Researcher: The target is a bacterial addiction module toxin: MYQVKFTSAFKKSYKRIKKRGLEMALLDEVIEKLRLGQTLEEKYRDHELKGNFVGFRECHIKPDWLLIYLIEDDILTLTLADTGSHADLFKM

The starting nanobody, numbered sequentially along its chain, is: QVQLQESGGGLVQAGGSLRLSCAASGNTSIINKMGWYRQAPGKEREFVAGILDVSTEYADSVKGRFTISRDNAKNTVYLQMNSLKPEDTAVYYCAALVLRRNQTYWGQGTQVTVSS

Backbone model:
Amino acid sequence: MYQVKFTSAFKKSYKRIKKRGLEMALLDEVIEKLRLGQTLEEKYRDHELKGNFVGFRECHIKPDWLLIYLIEDDILTLTLADTGSHADLFKM
Amino acid sequence: QVQLQESGGGLVQAGGSLRLSCAASGNTSIINKMGWYRQAPGKEREFVAGILDVSTEYADSVKGRFTISRDNAKNTVYLQMNSLKPEDTAVYYCAALVLRRNQTYWGQGTQVTVSS
Repeated sequence: MYQVKFTSAFKKSYKRIKKRGLEMALLDEVIEKLRLGQTLEEKYRDHELKGNFVGFRECHIKPDWLLIYLIEDDILTLTLADTGSHADLFKM
Repeated sequence: QVQLQESGGGLVQAGGSLRLSCAASGNTSIINKMGWYRQAPGKEREFVAGILDVSTEYADSVKGRFTISRDNAKNTVYLQMNSLKPEDTAVYYCAALVLRRNQTYWGQGTQVTVSS
């Protein structure tokens, strides 16, 4: 079980997608699974990122709804780094 | 710490072109996202273009006219602006996001003025 932290980027993106009317329960369900240390089902296409995102993971809430996160086992922390569509993730 | 320096702004006639540069220095290996924003007088800062690794995205108002690119060897991101219009007049800012530090870095901005 991890302690959950949020980046400012995630908070901005969360508000954006909530205002857009997306089903936030889908995101909350995935976050809870990650917080509990559960392996995500194949439909979420969870995977490691590379390049400038080395150390982060990405999963798909929906095909064009991504969650980028970081797990630090040594401090039992789940950091929610960003979320949104592929286009949203280019924004700061 | 990361520092960003924009260059290449100036005055250009409508239909003309400019190329902006953003040189990143300092601890650049940890930068996750880089992009360009702009702010016209009396308006909010708006997204123009972004780059994530090799993928790019553009605001609808500049698609087909602007191109973002990166030279990894120089830690520099470019914005090629073609077919410029008076409404492109703004201060253009470079931005870099480091997710691990929850920190966004901004450049000083460079003025682009497009005369009719």

Modeller: Every structure and binding outcome here is computed, not measured.

Researcher: What does Leu99→Ile do in the nanobody's CDR3?

Modeller: Predicted binding is sharply reduced. Leu99 rests against the target's Phe53, Phe56 and Ala81, whereas the mutant has no reliable pose. Isoleucine is equally hydrophobic, so its branching near the backbone may be the trouble.

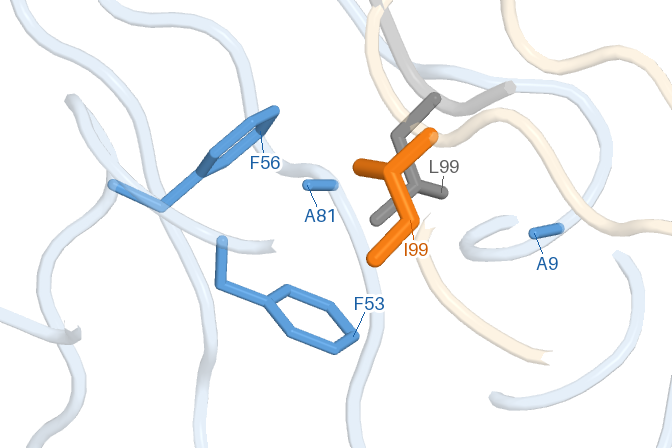
Leu99→Ile on the earlier pose, with the old side chain gray, the new one orange, and target Phe53, Phe56 and Ala81 blue. Only one of the repeated predictions is pictured each time, with dashes for its possible hydrogen bonds; the discussion ignores those that don't recur across predictions.

Researcher: And Lys33→Tyr, in CDR1?

Modeller: It comes out behind the incumbent in the prediction. Lys33 forms a salt bridge with target Asp82, hydrogen-bonds to the backbone of Leu89 and Lys91, and leans on Met92. Tyrosine's placement is uncertain, but a neutral ring cannot supply that charge.

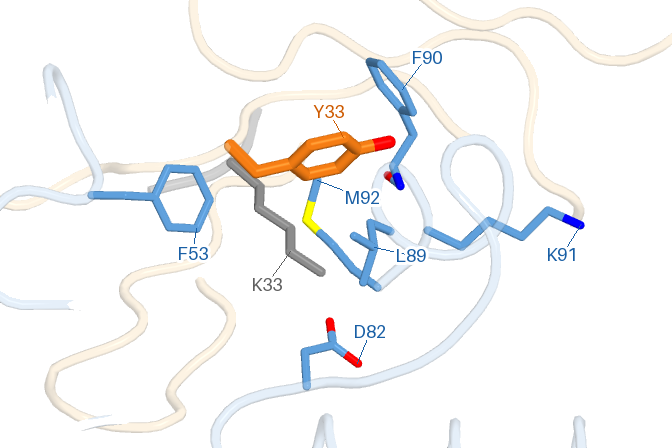
Lys33→Tyr on the earlier pose, near target Asp82, Leu89, Lys91 and Met92.

Researcher: What about Lys33→Asp?

Modeller: That is far less likely to bind, by the model, and yields no trustworthy pose. A carboxylate would presumably repel target Asp82 and could not donate lysine's hydrogen bonds.

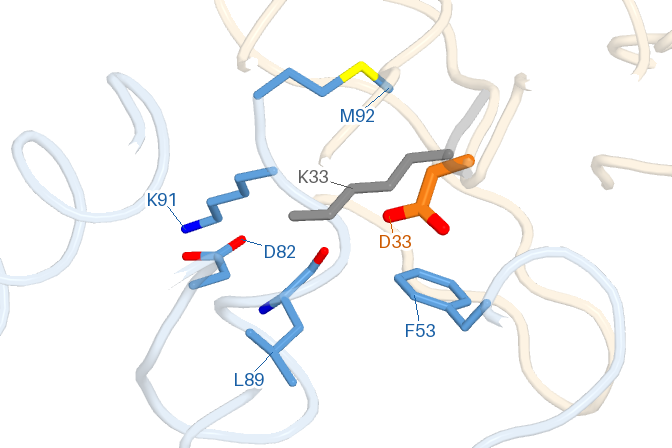
Lys33→Asp on the earlier pose, near target Asp82, Leu89 and Lys91.

Researcher: How does Leu99→Asn fare?

Modeller: It falls far behind in the prediction, with no settled pose. Asparagine is roughly leucine's size, but its polar amide probably suits the target's Phe53 and Phe56 rings poorly.

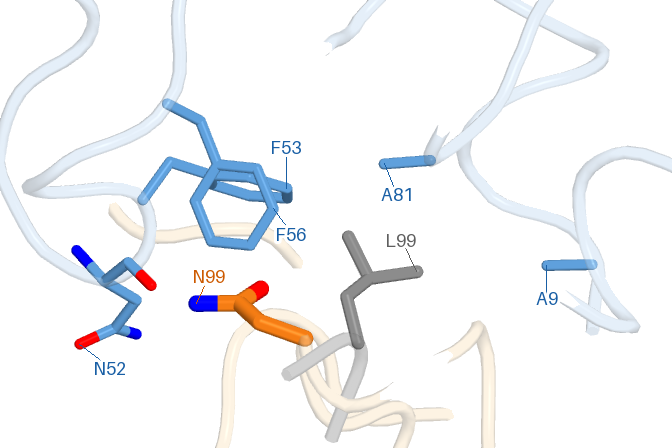
Leu99→Asn on the earlier pose, near target Phe53, Phe56 and Ala81.

Researcher: And Met34→Tyr, in CDR1?

Modeller: Predicted binding is reduced. Met34 only grazes target Met92, and the mutant cannot be placed with confidence. This side chain usually points into a nanobody's core, so a bulky ring might disturb neighbouring Lys33.

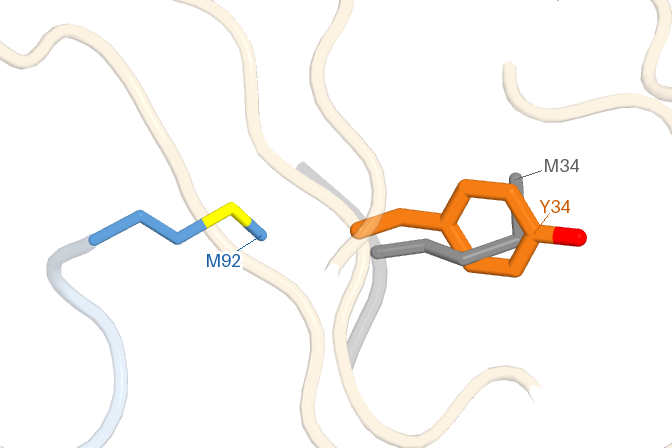
Met34→Tyr, with target Met92.

Researcher: What happens with Asn102→Asp, in CDR3?

Modeller: The mutant is far more likely to bind, by the model, and becomes the incumbent. Both residues sit against target Thr7 and Ser8 and hydrogen-bond to Ser8's side chain and backbone, so the contacts alone don't explain it. Ser8 starts a helix, where exposed backbone NH groups may favor a negative charge.

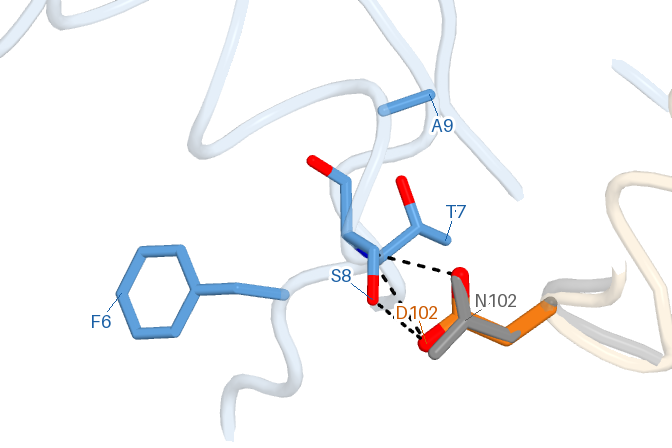
Asn102→Asp, with target Thr7, Ser8 and Ala9.

Researcher: With Asp102 in place, what does Lys33→Leu do?

Modeller: Predicted binding drops steeply. Leucine touches target Phe90 and Met92, but the salt bridge and backbone hydrogen bonds vanish. The nanobody's Tyr37 gains packing against Met92, while its Leu52 and Arg100 lose hold of target Leu89 and Leu70, respectively. Hydrophobic contact apparently cannot replace the polar network.

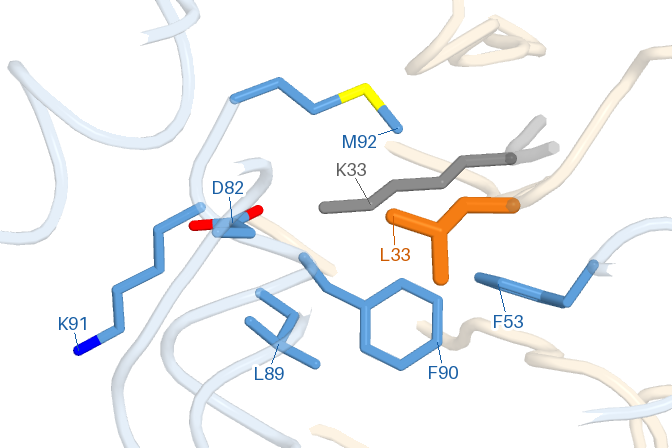
Lys33→Leu, with target Asp82, Leu89, Phe90 and Met92.

Researcher: And Arg100→Thr, in CDR3?

Modeller: This one is less likely to bind, by the model. Arg100 hydrogen-bonds to the backbone of target Val54 and lies against Phe56 and Leu70. Threonine keeps only Phe56, probably for lack of reach.

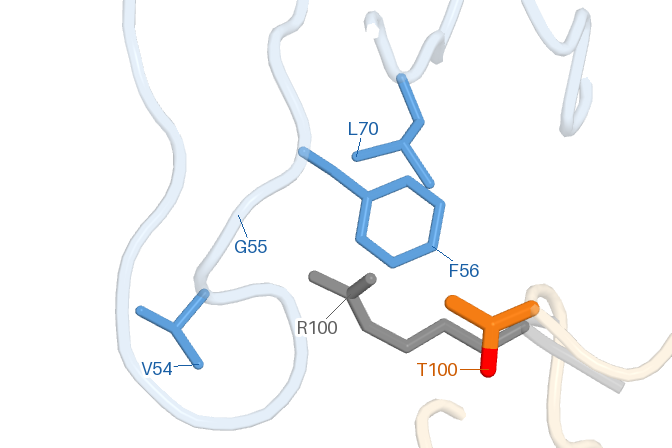
Arg100→Thr, with target Val54, Phe56 and Leu70.

Researcher: What about Leu99→Phe?

Modeller: It comes out ahead in the prediction and is the new incumbent. Phenylalanine retains leucine's contacts with target Phe53, Phe56 and Ala81 and extends to Asp82. The larger ring plausibly fills this aromatic patch better.

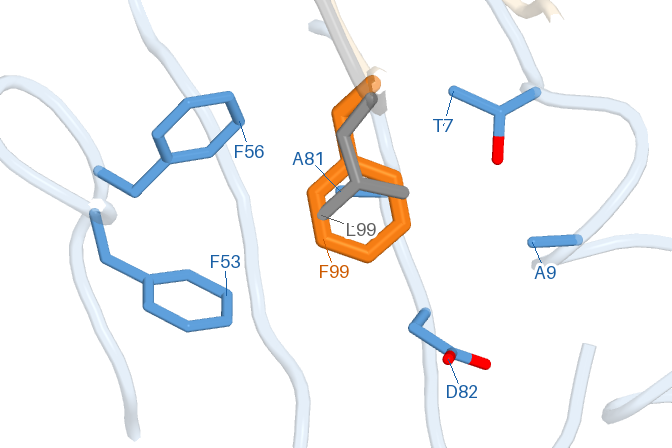
Leu99→Phe, with target Phe53, Phe56, Ala81 and Asp82.

Researcher: How does Asp53→Thr, in CDR2, compare?

Modeller: Predicted binding is reduced. The nanobody's Asp53 only brushes target Asn52, whereas threonine hydrogen-bonds to it. That added bond does not account for the decline, though the lost charge might matter.

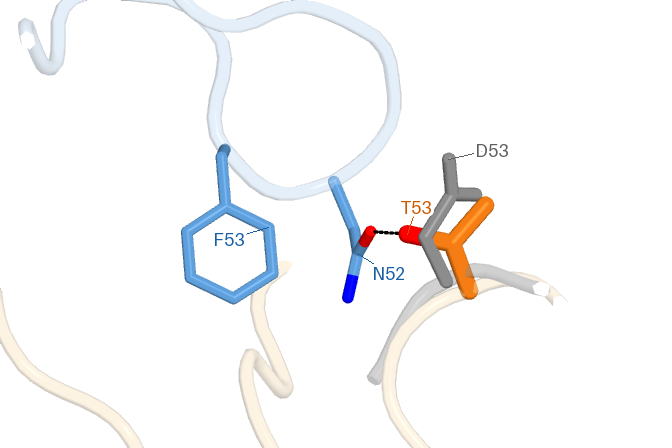
Asp53→Thr, with target Asn52 and Phe53.

Researcher: And Lys33→Arg/Gly50→Thr, spanning CDR1 and CDR2?

Modeller: The pair lands far behind in the prediction. Arginine keeps the salt bridge to target Asp82, but not lysine's backbone hydrogen bonds or Met92 contact. Gly50 skims target Phe90, while threonine finds no lasting partner. The nanobody's Ile31, Leu52 and Ala95 also lose contact with target Asn52, Leu89 and Met92, respectively. Charge alone seems insufficient here, although neither mutation can be blamed separately.

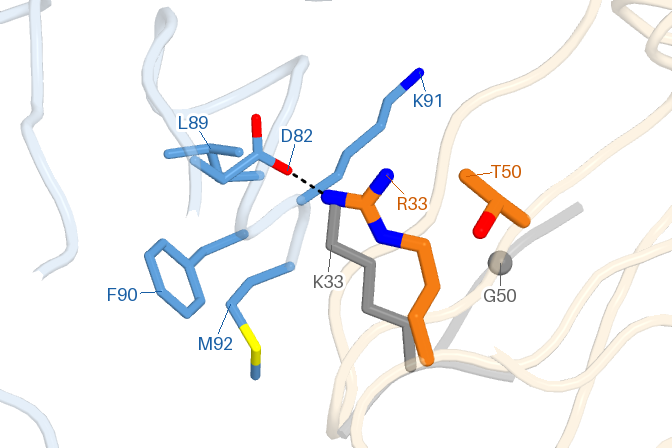
Lys33→Arg/Gly50→Thr, with target Asp82, Phe90 and Met92.

Researcher: What does Gly35→Ile do, at the end of CDR1?

Modeller: It makes binding much less likely, by the model. Glycine hardly meets target Met92, while isoleucine presses against both Phe90 and Met92. The nanobody's Arg100 gains a salt bridge to target Glu72, but its Lys33 loses Met92 and its Ser55 loses Phe90. The extra bulk probably takes room that the target's tail needs.

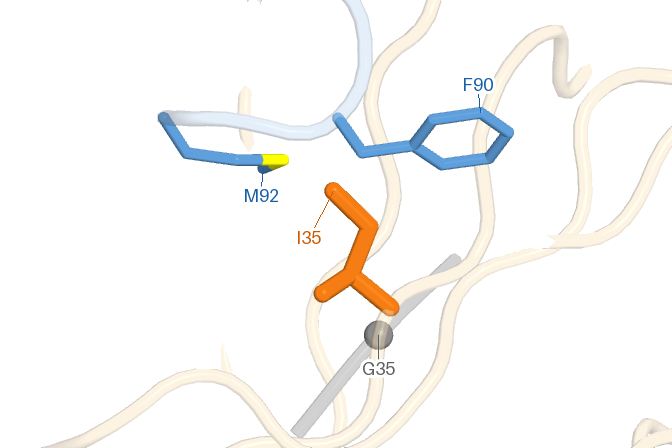
Gly35→Ile, with target Phe90 and Met92.

Researcher: And Phe99→Gly?

Modeller: Predicted binding is greatly reduced, and no dependable pose emerges. Without a side chain, nothing here can cover target Phe53, Phe56, Ala81 and Asp82, and the loop may also loosen.

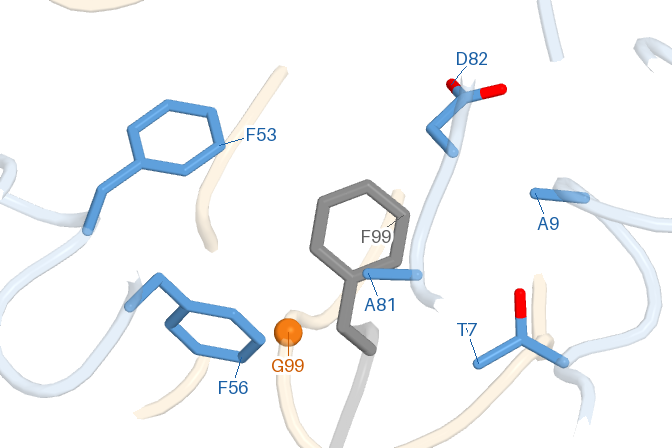
Phe99→Gly on the earlier pose, near target Phe53, Phe56, Ala81 and Asp82.

Researcher: How about Lys33→Ala?

Modeller: It trails the incumbent by a wide margin in the prediction. Alanine touches only target Phe90, and the pose moves. The nanobody's Ile31 and Asn32 lose their hydrogen bonds to target Asn52, its Tyr37 switches from Met92's backbone to Phe90's, and its Leu52 and Asp53 meet target Leu49. This suggests lysine helps fix the whole orientation.

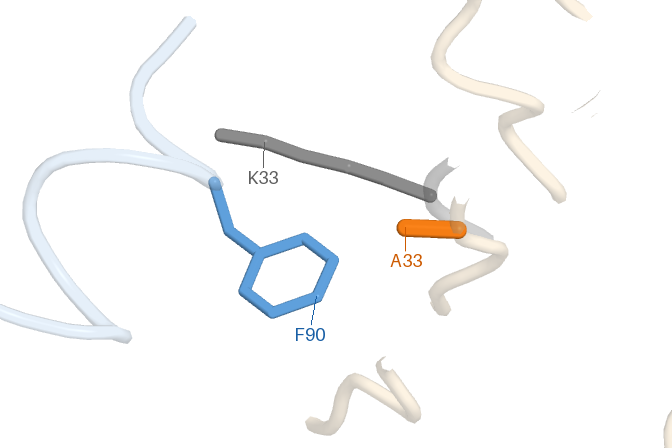
Lys33→Ala, with the old binder laid onto the new pose beside target Phe90.

Researcher: What happens with Asp102→Glu?

Modeller: The mutant is far less likely to bind, by the model, and its pose is unresolved. Glutamate keeps the charge but is longer. Since asparagine and aspartate both hydrogen-bond to target Ser8, the site probably requires their shorter reach.

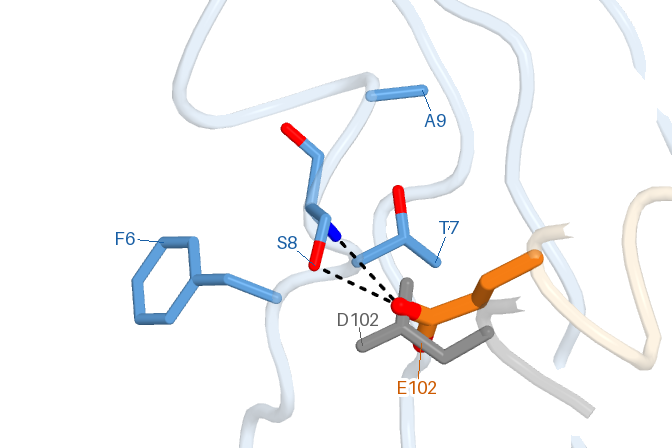
Asp102→Glu, with target Thr7, Ser8 and Ala9.

Researcher: And Phe99→Val?

Modeller: It comes out behind in the prediction. Valine keeps target Phe56 and Ala81 but loses Phe53 and Asp82, probably because it is too small. The nanobody's Lys33, Arg70 and Arg100 gain contacts with target Phe53, Asn52 and Glu72, respectively, but its Ile31 and Arg100 lose hydrogen bonds to Asn52 and Val54. Why valine holds a pose when isoleucine did not is unclear.

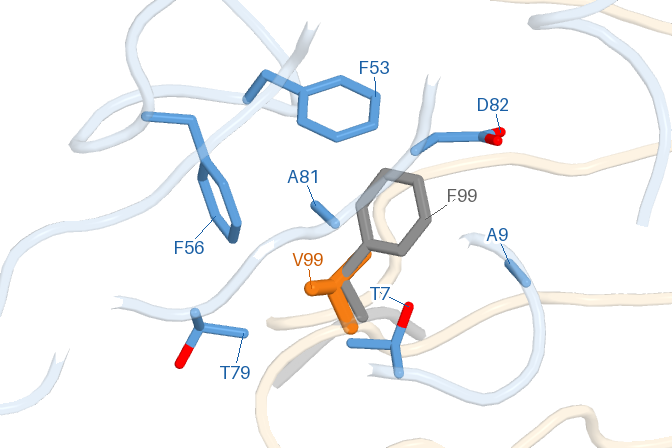
Phe99→Val, with target Phe53, Phe56, Ala81 and Asp82.

Researcher: What about Ile51→Leu/Arg101→Leu, in CDR2 and CDR3?

Modeller: Predicted binding is improved, and both mutations are kept. Position 51 makes only glancing contact with target Phe90 before and after, and position 101 has no persistent target partner either way. The contacts don't explain the gain, and neither mutation can be credited alone.

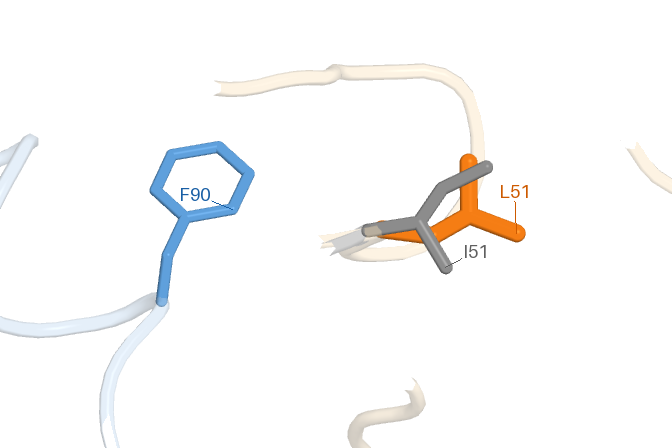
Ile51→Leu, with target Phe90.

Researcher: Which design is best overall?

Modeller: The one carrying Ile51→Leu/Leu99→Phe/Arg101→Leu/Asn102→Asp. It is far more likely to bind than the starting nanobody, by the model, and its interface is predicted with confidence.

Its sequence is: QVQLQESGGGLVQAGGSLRLSCAASGNTSIINKMGWYRQAPGKEREFVAGLLDVSTEYADSVKGRFTISRDNAKNTVYLQMNSLKPEDTAVYYCAALVFRLDQTYWGQGTQVTVSS

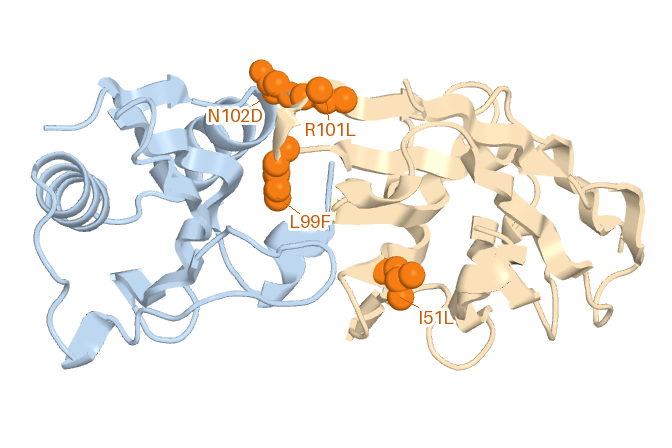
The final complex, with the target pale blue, the nanobody pale orange and the mutated side chains as orange spheres.

Researcher: So what does this target want from a binder?

Modeller: The predictions favor lysine at nanobody position 33, pairing with target Asp82 and hydrogen-bonding to the tail's backbone. They favor a large hydrophobic residue at 99, with phenylalanine the best tried, against target Phe53 and Phe56. Position 100 does better with long arginine, reaching target Val54 and Leu70, and 102 with short, acidic aspartate at target Ser8.

Around these, the nanobody's Tyr37, Phe47, Leu52 and Leu97 cradle the target's tail from Leu89 to Met92, and its Ile31 and Asn32 hydrogen-bond to target Asn52.

The predictions disfavor replacing Lys33 or Asp53, adding bulk at 34 or 35, lengthening Asp102, and putting small, polar or beta-branched residues at 99. A new contact is no guarantee of better predicted binding, especially when it displaces existing ones.